# Tuning a minibinder against a Planktothrix DUF29 protein

The target is a DUF29 domain-containing protein from Planktothrix, possibly a single domain of it.

Target sequence: MEKLSQYQSLYEKDYYLWLQKTSEILDTRQLNQLDIDNLKAEIKNLKFNVKENLKTRLKTLIGNLLKLKYWTSEKEYNARGWLNNVIEQRLKIELSLEDSPSLRTLLDEIFLDCYDQARTDTLKTHQLPRDLFPLKTPFSLEDILNSDYLP

Starting design: MTEERLLLEAKEYQIELLARVKRELVAARAEMERIEREMERKGYSNRELRINMIIAKREFNSLARQIVKLENWIPRTIEMIAEARREAAQ

The two are predicted to dock like this:
């Protein structure tokens, strides 16, 4: 009782030591000693981070496609950087979907919100006129993820 | 900027990225070989080394898949450049 409570408190007092002791419990198969609640919290955080990373990649990809399509006055000076990002985000998103095919449903669900957020964030970051990017997405999700599509 | 010029820049970056990922793959293979040599010395039942190999193989496989994708994308970009040139000549 007292030693299990001391171990569990390490999650907040000395996270690295908590990881070491959790690893030792797994190595020795003393599963009745696992800190189940904090381990489930760690798994929850991992799931959240996977989703947020994918969302961030999609928003960044959309933002650069919007700049390539609509910010024609700047395109001659910065299209290389925007294009390089599009290539990298598509690569990383495809790898994520291969690792986790279940994430495809998430992409479908968040796409319109990601467009709205990418539009707003990109206009704000570059101090661009609000009507430069359309309110309704000019892209399908299929085109966004297609390595052959350039606007 | 013309469609042809944009596609040429895409090809250049895809080639640069492919070269970078290939260098990372060499390092990832070397790490797996290092762990394999330690397993030969300390025994293949060593759990820490087996876990380290799982992690190293995951990294290697990720890099290998990136190479395959880029090797598929580059020829398609070259084909699109050729098509853009034919259209500009009309």
């Amino acid at each position: 009782m007292e030693k299990l409570s001391q171990y569990q408190s390490l999650y907040e007092k000395d996270y690295y030591l908590w990881l070491q002791k959790t690893s030792e419990i797994l190595d020795t198969r003393q599963l009745n000693q696992l800190d189940i609640d904090n381990l489930k919290a760690e798994i929850k955080n991992l799931k959240f981070n996977v989703k947020e990373n994918l969302k961030t990649r999609l928003k960044t990809l959309i933002g650069n496609l919007l700049k390539l399509k609509y910010w024609t006055s700047e395109k001659e000076y910065n299209a290389r950087g925007w294009l390089n990002n599009v290539i990298e985000q598509r690569l990383k998103i495809e790898l994520s979907l291969e690792d986790s095919p279940s994430l495809r449903t998430l992409l479908d669900e968040i796409f319109l919100d990601c467009y709205d957020q990418a539009r707003t964030d990109t206009l704000k970051t570059h101090q661009l006129p609000r009507d430069l990017f359309p309110l309704k997405t000019p892209f399908s999700l299929e085109d966004i993820l297609n390595s052959d599509y350039l606007p | 900027m013309t469609e042809e010029r944009l596609l040429l820049e895409a090809k250049e970056y895809q080639i640069e990225l492919l070269a970078r990922v290939k260098r990372e793959l060499v390092a990832a293979r070397a790490e797996m070989e290092r762990i394999e040599r330690e397993m030969e010395r300390k025994g293949y039942s060593n759990r820490e080394l087996r876990i380290n190999m799982i992690i190293a193989k995951r990294e290697f496989n990720s890099l290998a898949r990136q190479i395959v994708k880029l090797e598929n994308w580059i020829p398609r970009t070259i084909e699109m450049i050729a098509e853009a040139r034919r259209e500009a000549a009309q």

The 90-residue binder meets the target mainly through two helices. On helix 1, Leu6, Ala10 and Tyr13 lie along the target's Leu83 and Ile87. On helix 2, Gln66, Lys69 and Trp73 surround the target's Leu91. Salt bridges flank this hydrophobic strip.

Every structure and binding outcome here is predicted by computer, not measured. Each candidate is built from the best design so far, the incumbent, and compared with it. All mutations are in the binder.

## 1. E12D

Glu12, on helix 1, has no steady contact with the target. Would shortening it with E12D hurt the binder's grip?

Result: No, binding is predicted to hold steady, and the starting design remains the incumbent. Aspartate makes no steady contact either and keeps the same charge, so there is probably little to lose.

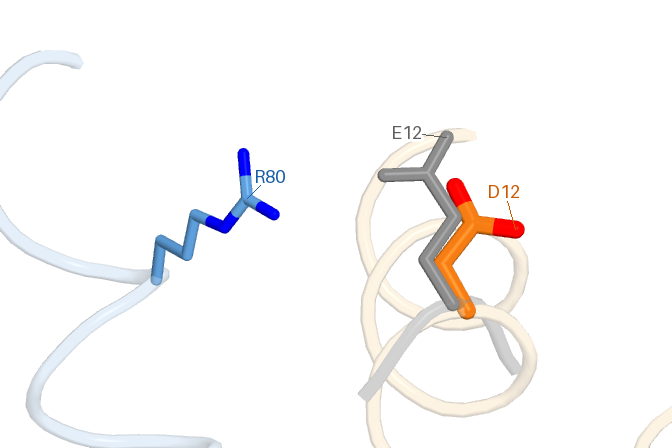
E12D near the target's Arg80, with the old side chain in gray, the new one in orange and the target in blue. Only one of the repeated predictions is pictured each time, with dashes for its possible hydrogen bonds; the text follows the consensus of the predictions, so the two can differ.

## 2. R47S

Arg47, on helix 2, rests against the target's Asp27, close to its positively charged Arg29. Does R47S weaken the interaction?

Result: No, the modelled interaction tightens, and R47S is carried forward. Serine only grazes Asp27, so the gain likely comes from removing repulsion between the arginines.

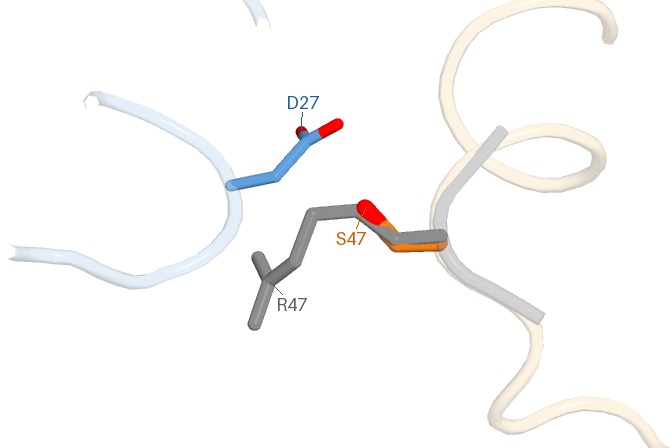
R47S beside the target's Asp27.

## 3. Q66E

Gln66, on helix 2, lies against the target's Leu91 and Leu95. Could Q66E cost the binder some grip?

Result: Yes, the predicted grip loosens, and the mutation is dropped. Glutamate keeps the leucine contacts and even forms a salt bridge with the target's Lys92. The cost of shedding water from a charge beside leucines may outweigh that pairing.

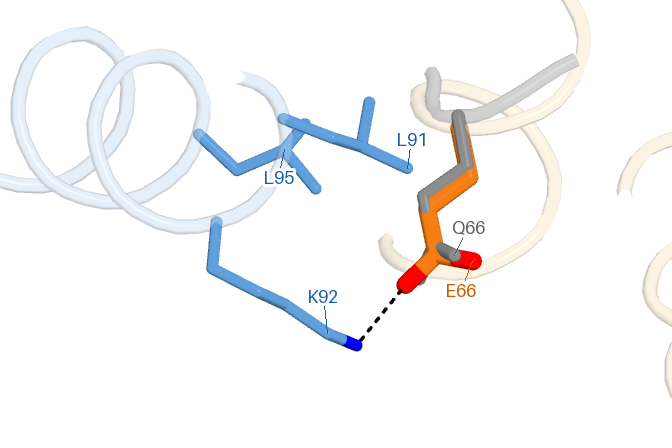
Q66E with the target's Leu91, Lys92 and Leu95.

## 4. E3R and K69L

Glu3, on helix 1, has no steady partner. Lys69, on helix 2, touches the target's Leu91, Glu94 and Leu95 and forms salt bridges with Glu94 and Glu98. Do E3R and K69L together do anything to binding?

Result: Yes, they are predicted to strengthen it, and both join the incumbent. Arg3 hydrogen-bonds to the backbone of the target's Leu150, while Leu69 keeps lysine's packing without the salt bridges. The binder's Leu17 and Leu70 now reach Leu91, though Trp73 loses a hydrogen bond to the target's Ser147. Better hydrophobic cover and the backbone bond are both plausible causes, and this candidate cannot separate them.

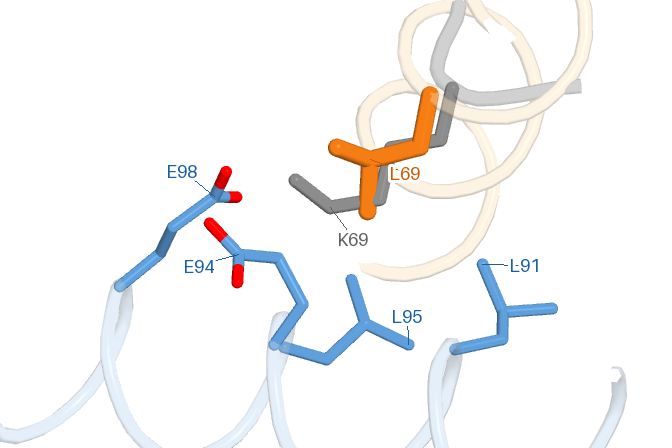
K69L with the target's Leu91, Glu94, Leu95 and Glu98.

## 5. Y13E

Tyr13, on helix 1, covers the target's Asn84 and Ile87 and, in this incumbent, hydrogen-bonds to Glu88. Would Y13E hurt the grip?

Result: Yes, it is expected to weaken binding and is discarded. Glutamate forms a salt bridge with the target's Arg80 and a hydrogen bond to Asn84, but abandons Ile87 and Glu88. These polar links apparently cannot replace the ring's broad surface and long reach.

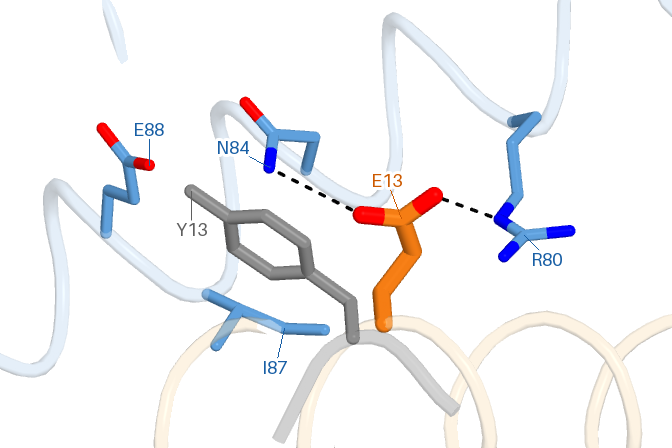
Y13E with the target's Arg80, Asn84, Ile87 and Glu88.

## 6. E12R and Y13N

In the incumbent, Glu12 now forms a salt bridge with the target's Arg80, while Tyr13 spans Asn84, Ile87 and Glu88. Does combining E12R with Y13N weaken the interaction?

Result: Yes, the predicted interaction weakens greatly, and neither is kept. Arg12 places a positive charge near Arg80. Asn13 hydrogen-bonds to Asn84 and still touches Ile87, but loses the bond to Glu88. Repulsion and the missing ring could both contribute.

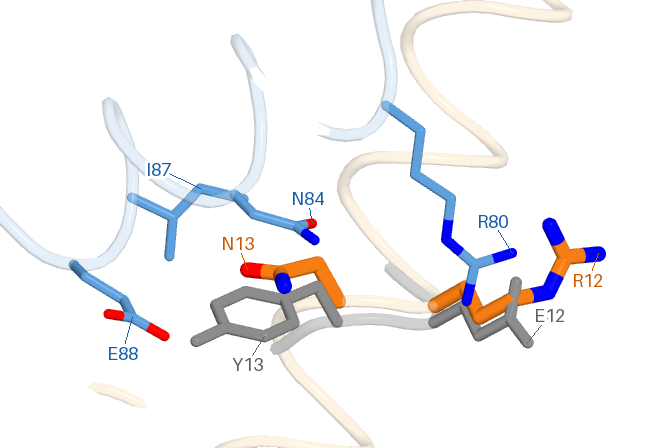
Y13N and E12R with the target's Arg80, Asn84, Ile87 and Glu88.

## 7. E12Q and R58K

Glu12 pairs with the target's Arg80, and Arg58, on helix 2, pairs with its Asp99. Could E12Q and R58K cost some grip?

Result: No, the computed grip stays about as before, and the incumbent stands. Neither new residue holds a steady contact. These salt bridges seem dispensable, perhaps because water serves such charges nearly as well.

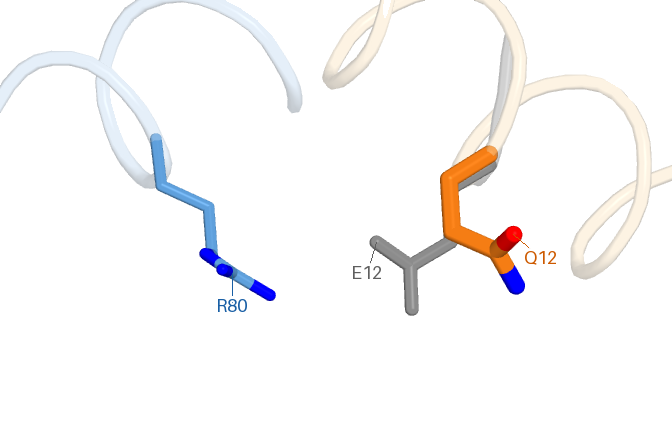
E12Q near the target's Arg80.

## 8. L70E

Leu70, on helix 2, leans on the target's Leu91. Does L70E do anything to binding?

Result: Yes, it sharply weakens predicted binding and is rejected. Glutamate still touches Leu91, but the binder's Leu17 no longer does, and Tyr13 and Arg20 lose their links to the target's Glu88. A charge in this hydrophobic cluster probably unsettles helix 1 as well.

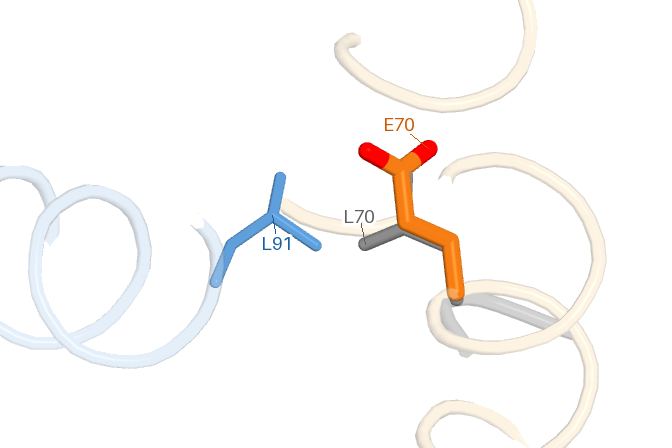
L70E against the target's Leu91.

## 9. A10Q

Ala10, on helix 1, sits against the target's Leu83. Would the larger side chain of A10Q hurt the grip?

Result: No, binding should hold about steady in the model, so alanine stays. Glutamine touches Leu83 and Ile87, and the binder's Leu7 reaches the target's Leu150. There seems to be room for a flexible side chain, but no clear reward.

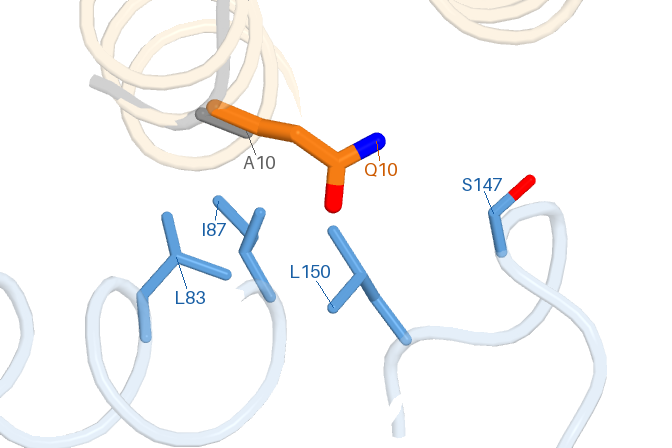
A10Q with the target's Leu83, Ile87, Ser147 and Leu150.

## 10. A10E and W73A

Ala10 touches the target's Leu83, and Trp73, on helix 2, nestles against its Arg90, Leu91 and Ser147. Does A10E with W73A weaken the interaction?

Result: Yes, the predicted interaction is far weaker, and both are dropped. No reliable bound arrangement emerges, so new contacts cannot be read. Removing a large ring and putting a charge beside Leu83 could each be damaging.

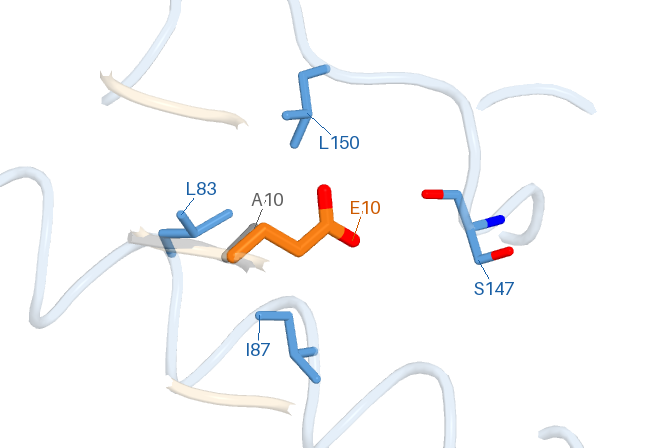
A10E with the target's Leu83, Ile87, Ser147 and Leu150.

## 11. L6Q

Leu6, early in helix 1, contacts the target's Leu83 and Leu150. Could L6Q cost some grip?

Result: Yes, the modelled grip loosens, and leucine stays. Glutamine keeps Leu83 and hydrogen-bonds to the target's Lys75 and Pro151 backbone, but gives up Leu150. The binder's Leu70 also slips off Leu91. This spot appears to value hydrophobic fit over hydrogen bonds.

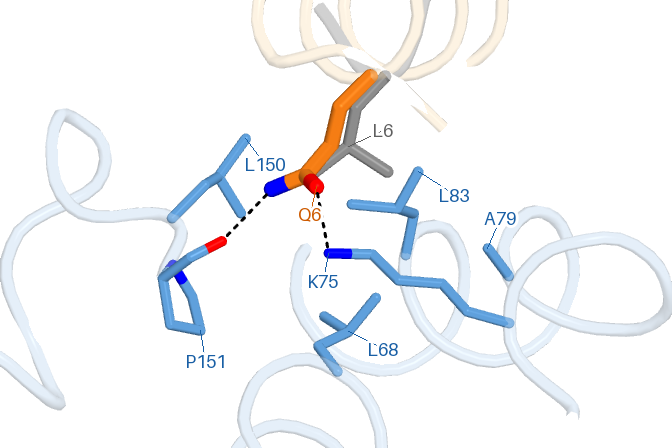
L6Q with the target's Leu68, Lys75, Ala79, Leu83, Leu150 and Pro151.

## 12. L7K and A10I

On helix 1, Leu7 just brushes the target's Leu150, and Ala10 meets Leu83. Do L7K and A10I do anything to binding?

Result: Yes, they weaken predicted binding, and neither is kept. Lys7 still only brushes Leu150, while Ile10 touches Leu83, Ile87 and Leu150. The binder's Arg3 gains contact with Leu150 and a hydrogen bond to the target's Pro151 backbone. These added contacts do not explain the decline, and either mutation could be responsible.

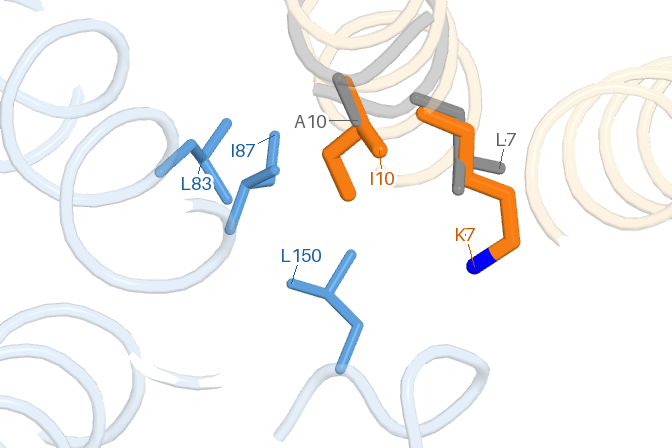
A10I and L7K with the target's Leu83, Ile87 and Leu150.

## 13. N61G

Asn61, on helix 2, has no steady target contact. Would N61G hurt the grip?

Result: No, binding is expected to hold steady, and the incumbent is unchanged. Glycine makes no steady contact either. The binder's Leu70 loses touch with the target's Leu91, which suggests that this contact alone is not essential.

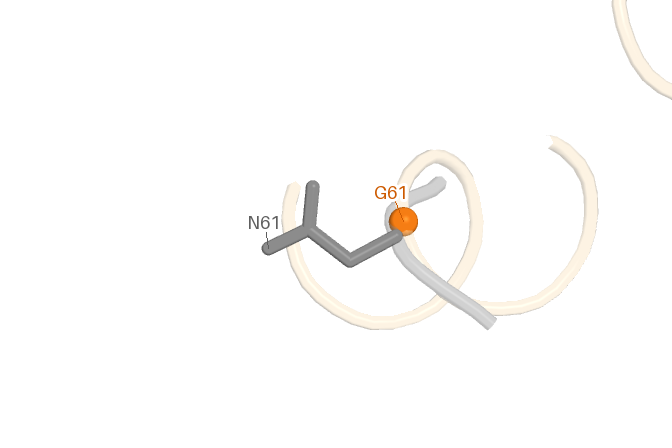
N61G, with no target residue close enough to draw.

## 14. E9W and L69R

Glu9, on helix 1, forms a salt bridge with the target's Arg80, and Leu69 lies against its Leu91, Glu94 and Leu95. Does E9W with L69R weaken the interaction?

Result: No, the predicted interaction is essentially unaffected, and the incumbent stands. Trp9 covers the target's Ala79 and Arg80. Arg69 gives up Leu95 but forms salt bridges with Glu94 and Glu98. The binder's Met1 shifts from Ala79 to the target's Lys75, and its Leu17 leaves Leu91. Both mutations may be neutral, or one may offset the other.

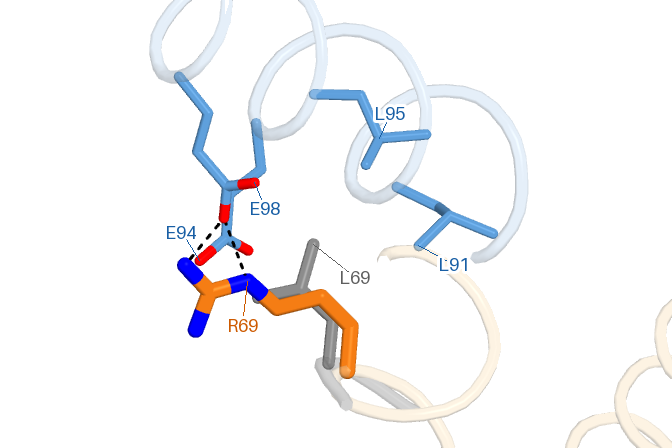
L69R with the target's Leu91, Glu94, Leu95 and Glu98.

## 15. R3W and R58H

Arg3 hydrogen-bonds to the backbone of the target's Leu150, and Arg58 pairs with its Asp99. Could R3W and R58H cost some grip?

Result: Yes, the computed grip loosens, and both are dropped. Trp3 rests on Leu150 without the hydrogen bond, His58 hardly reaches Asp99, and the binder's Leu17 leaves Leu91. Since candidate 7 tolerates losing the Asp99 salt bridge, position 3 is the likelier cause, though it is not tested alone.

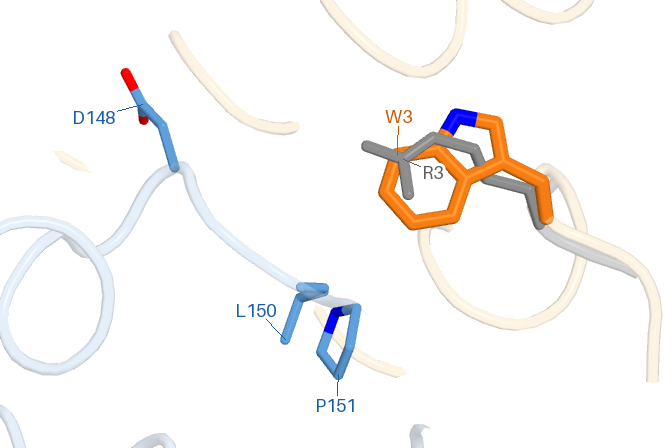
R3W with the target's Asp148, Leu150 and Pro151.

## 16. L17N and Q66N

Leu17, on helix 1, touches the target's Leu91, and Gln66 touches Leu91 and Leu95. Do L17N and Q66N do anything to binding?

Result: Yes, predicted binding becomes much weaker, and neither is kept. Asn66 retains the leucine contacts, but Asn17 has no steady partner. As with L70E, the binder's Tyr13 and Arg20 lose their links to the target's Glu88. Short polar side chains may disrupt the cluster around Leu91, though each mutation's share is unknown.

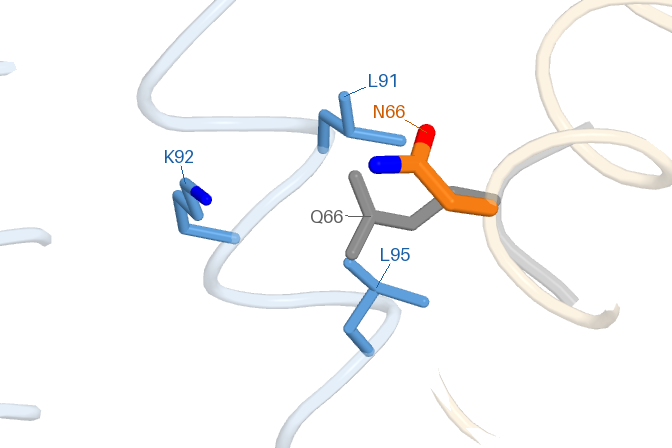
Q66N with the target's Leu91, Lys92 and Leu95.

## 17. E9M

Glu9 forms a salt bridge with the target's Arg80. Would removing its charge with E9M hurt the grip?

Result: No, it is predicted to improve it, and E9M joins the incumbent. Methionine lies along Arg80, whose side chain has a nonpolar stretch below its charged tip. With the binder's Glu12 available to pair with that tip, packing may be the better use of position 9. Trp9 also contacts Arg80, but its effect in candidate 14 is mixed with that of L69R.

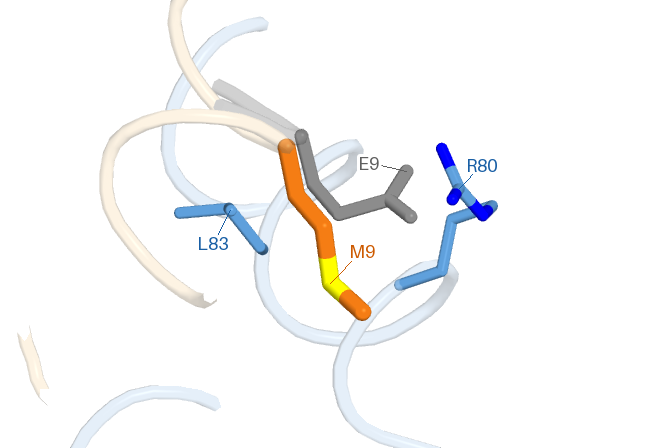
E9M with the target's Arg80 and Leu83.

## 18. S47N

In the incumbent, Ser47 hydrogen-bonds to the target's Asp27. Does S47N weaken the interaction?

Result: No, the modelled interaction is essentially unaffected, and serine stays. Asparagine bonds to the backbone of Asp27 instead. Either small, neutral residue seems to suit this site, plausibly because neither repels the target's Arg29.

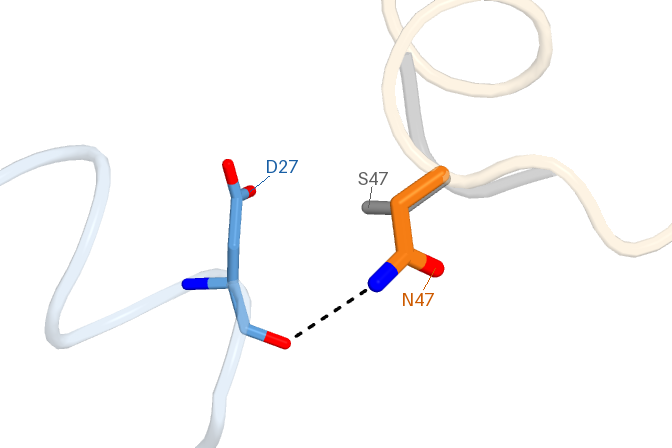
S47N beside the target's Asp27.

## What this target wants

The best design is candidate 17, carrying E3R, E9M, R47S and K69L. It is predicted to bind far better than the starting design, with a confidently modelled interface.

Final design: MTRERLLLMAKEYQIELLARVKRELVAARAEMERIEREMERKGYSNSELRINMIIAKREFNSLARQIVLLENWIPRTIEMIAEARREAAQ

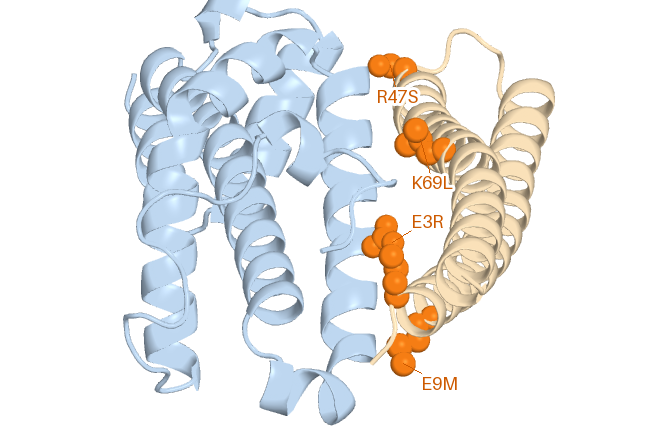
The final complex, with the target in pale blue, the binder in pale orange and side chains that differ from the start as orange spheres.

The predictions favor mostly nonpolar cover over the target's Leu83, Ile87, Leu91, Leu95 and Leu150. In the binder, that means leucine at 6 and 70, tyrosine at 13 reaching to the target's Glu88, and neutral glutamine at 66. Leu17, Leu69 and Trp73 complete the cover, although they are changed only in paired mutations and a candidate with Arg69 fares about as well. Alanine suffices at 10.

Around this strip, the predictions favor methionine at binder position 9 against the target's Arg80 and a small, neutral polar residue at 47. Less certainly, they favor arginine at 3, bonding to the target's backbone. The salt bridges from positions 12 and 58 appear optional.

The predictions disfavor glutamate at binder positions 13, 66 and 70, a polar replacement for Leu6, and probably positive charges facing the target's Arg29 or Arg80. On this surface, a new salt bridge or hydrogen bond is not expected to make up for spoiled hydrophobic packing.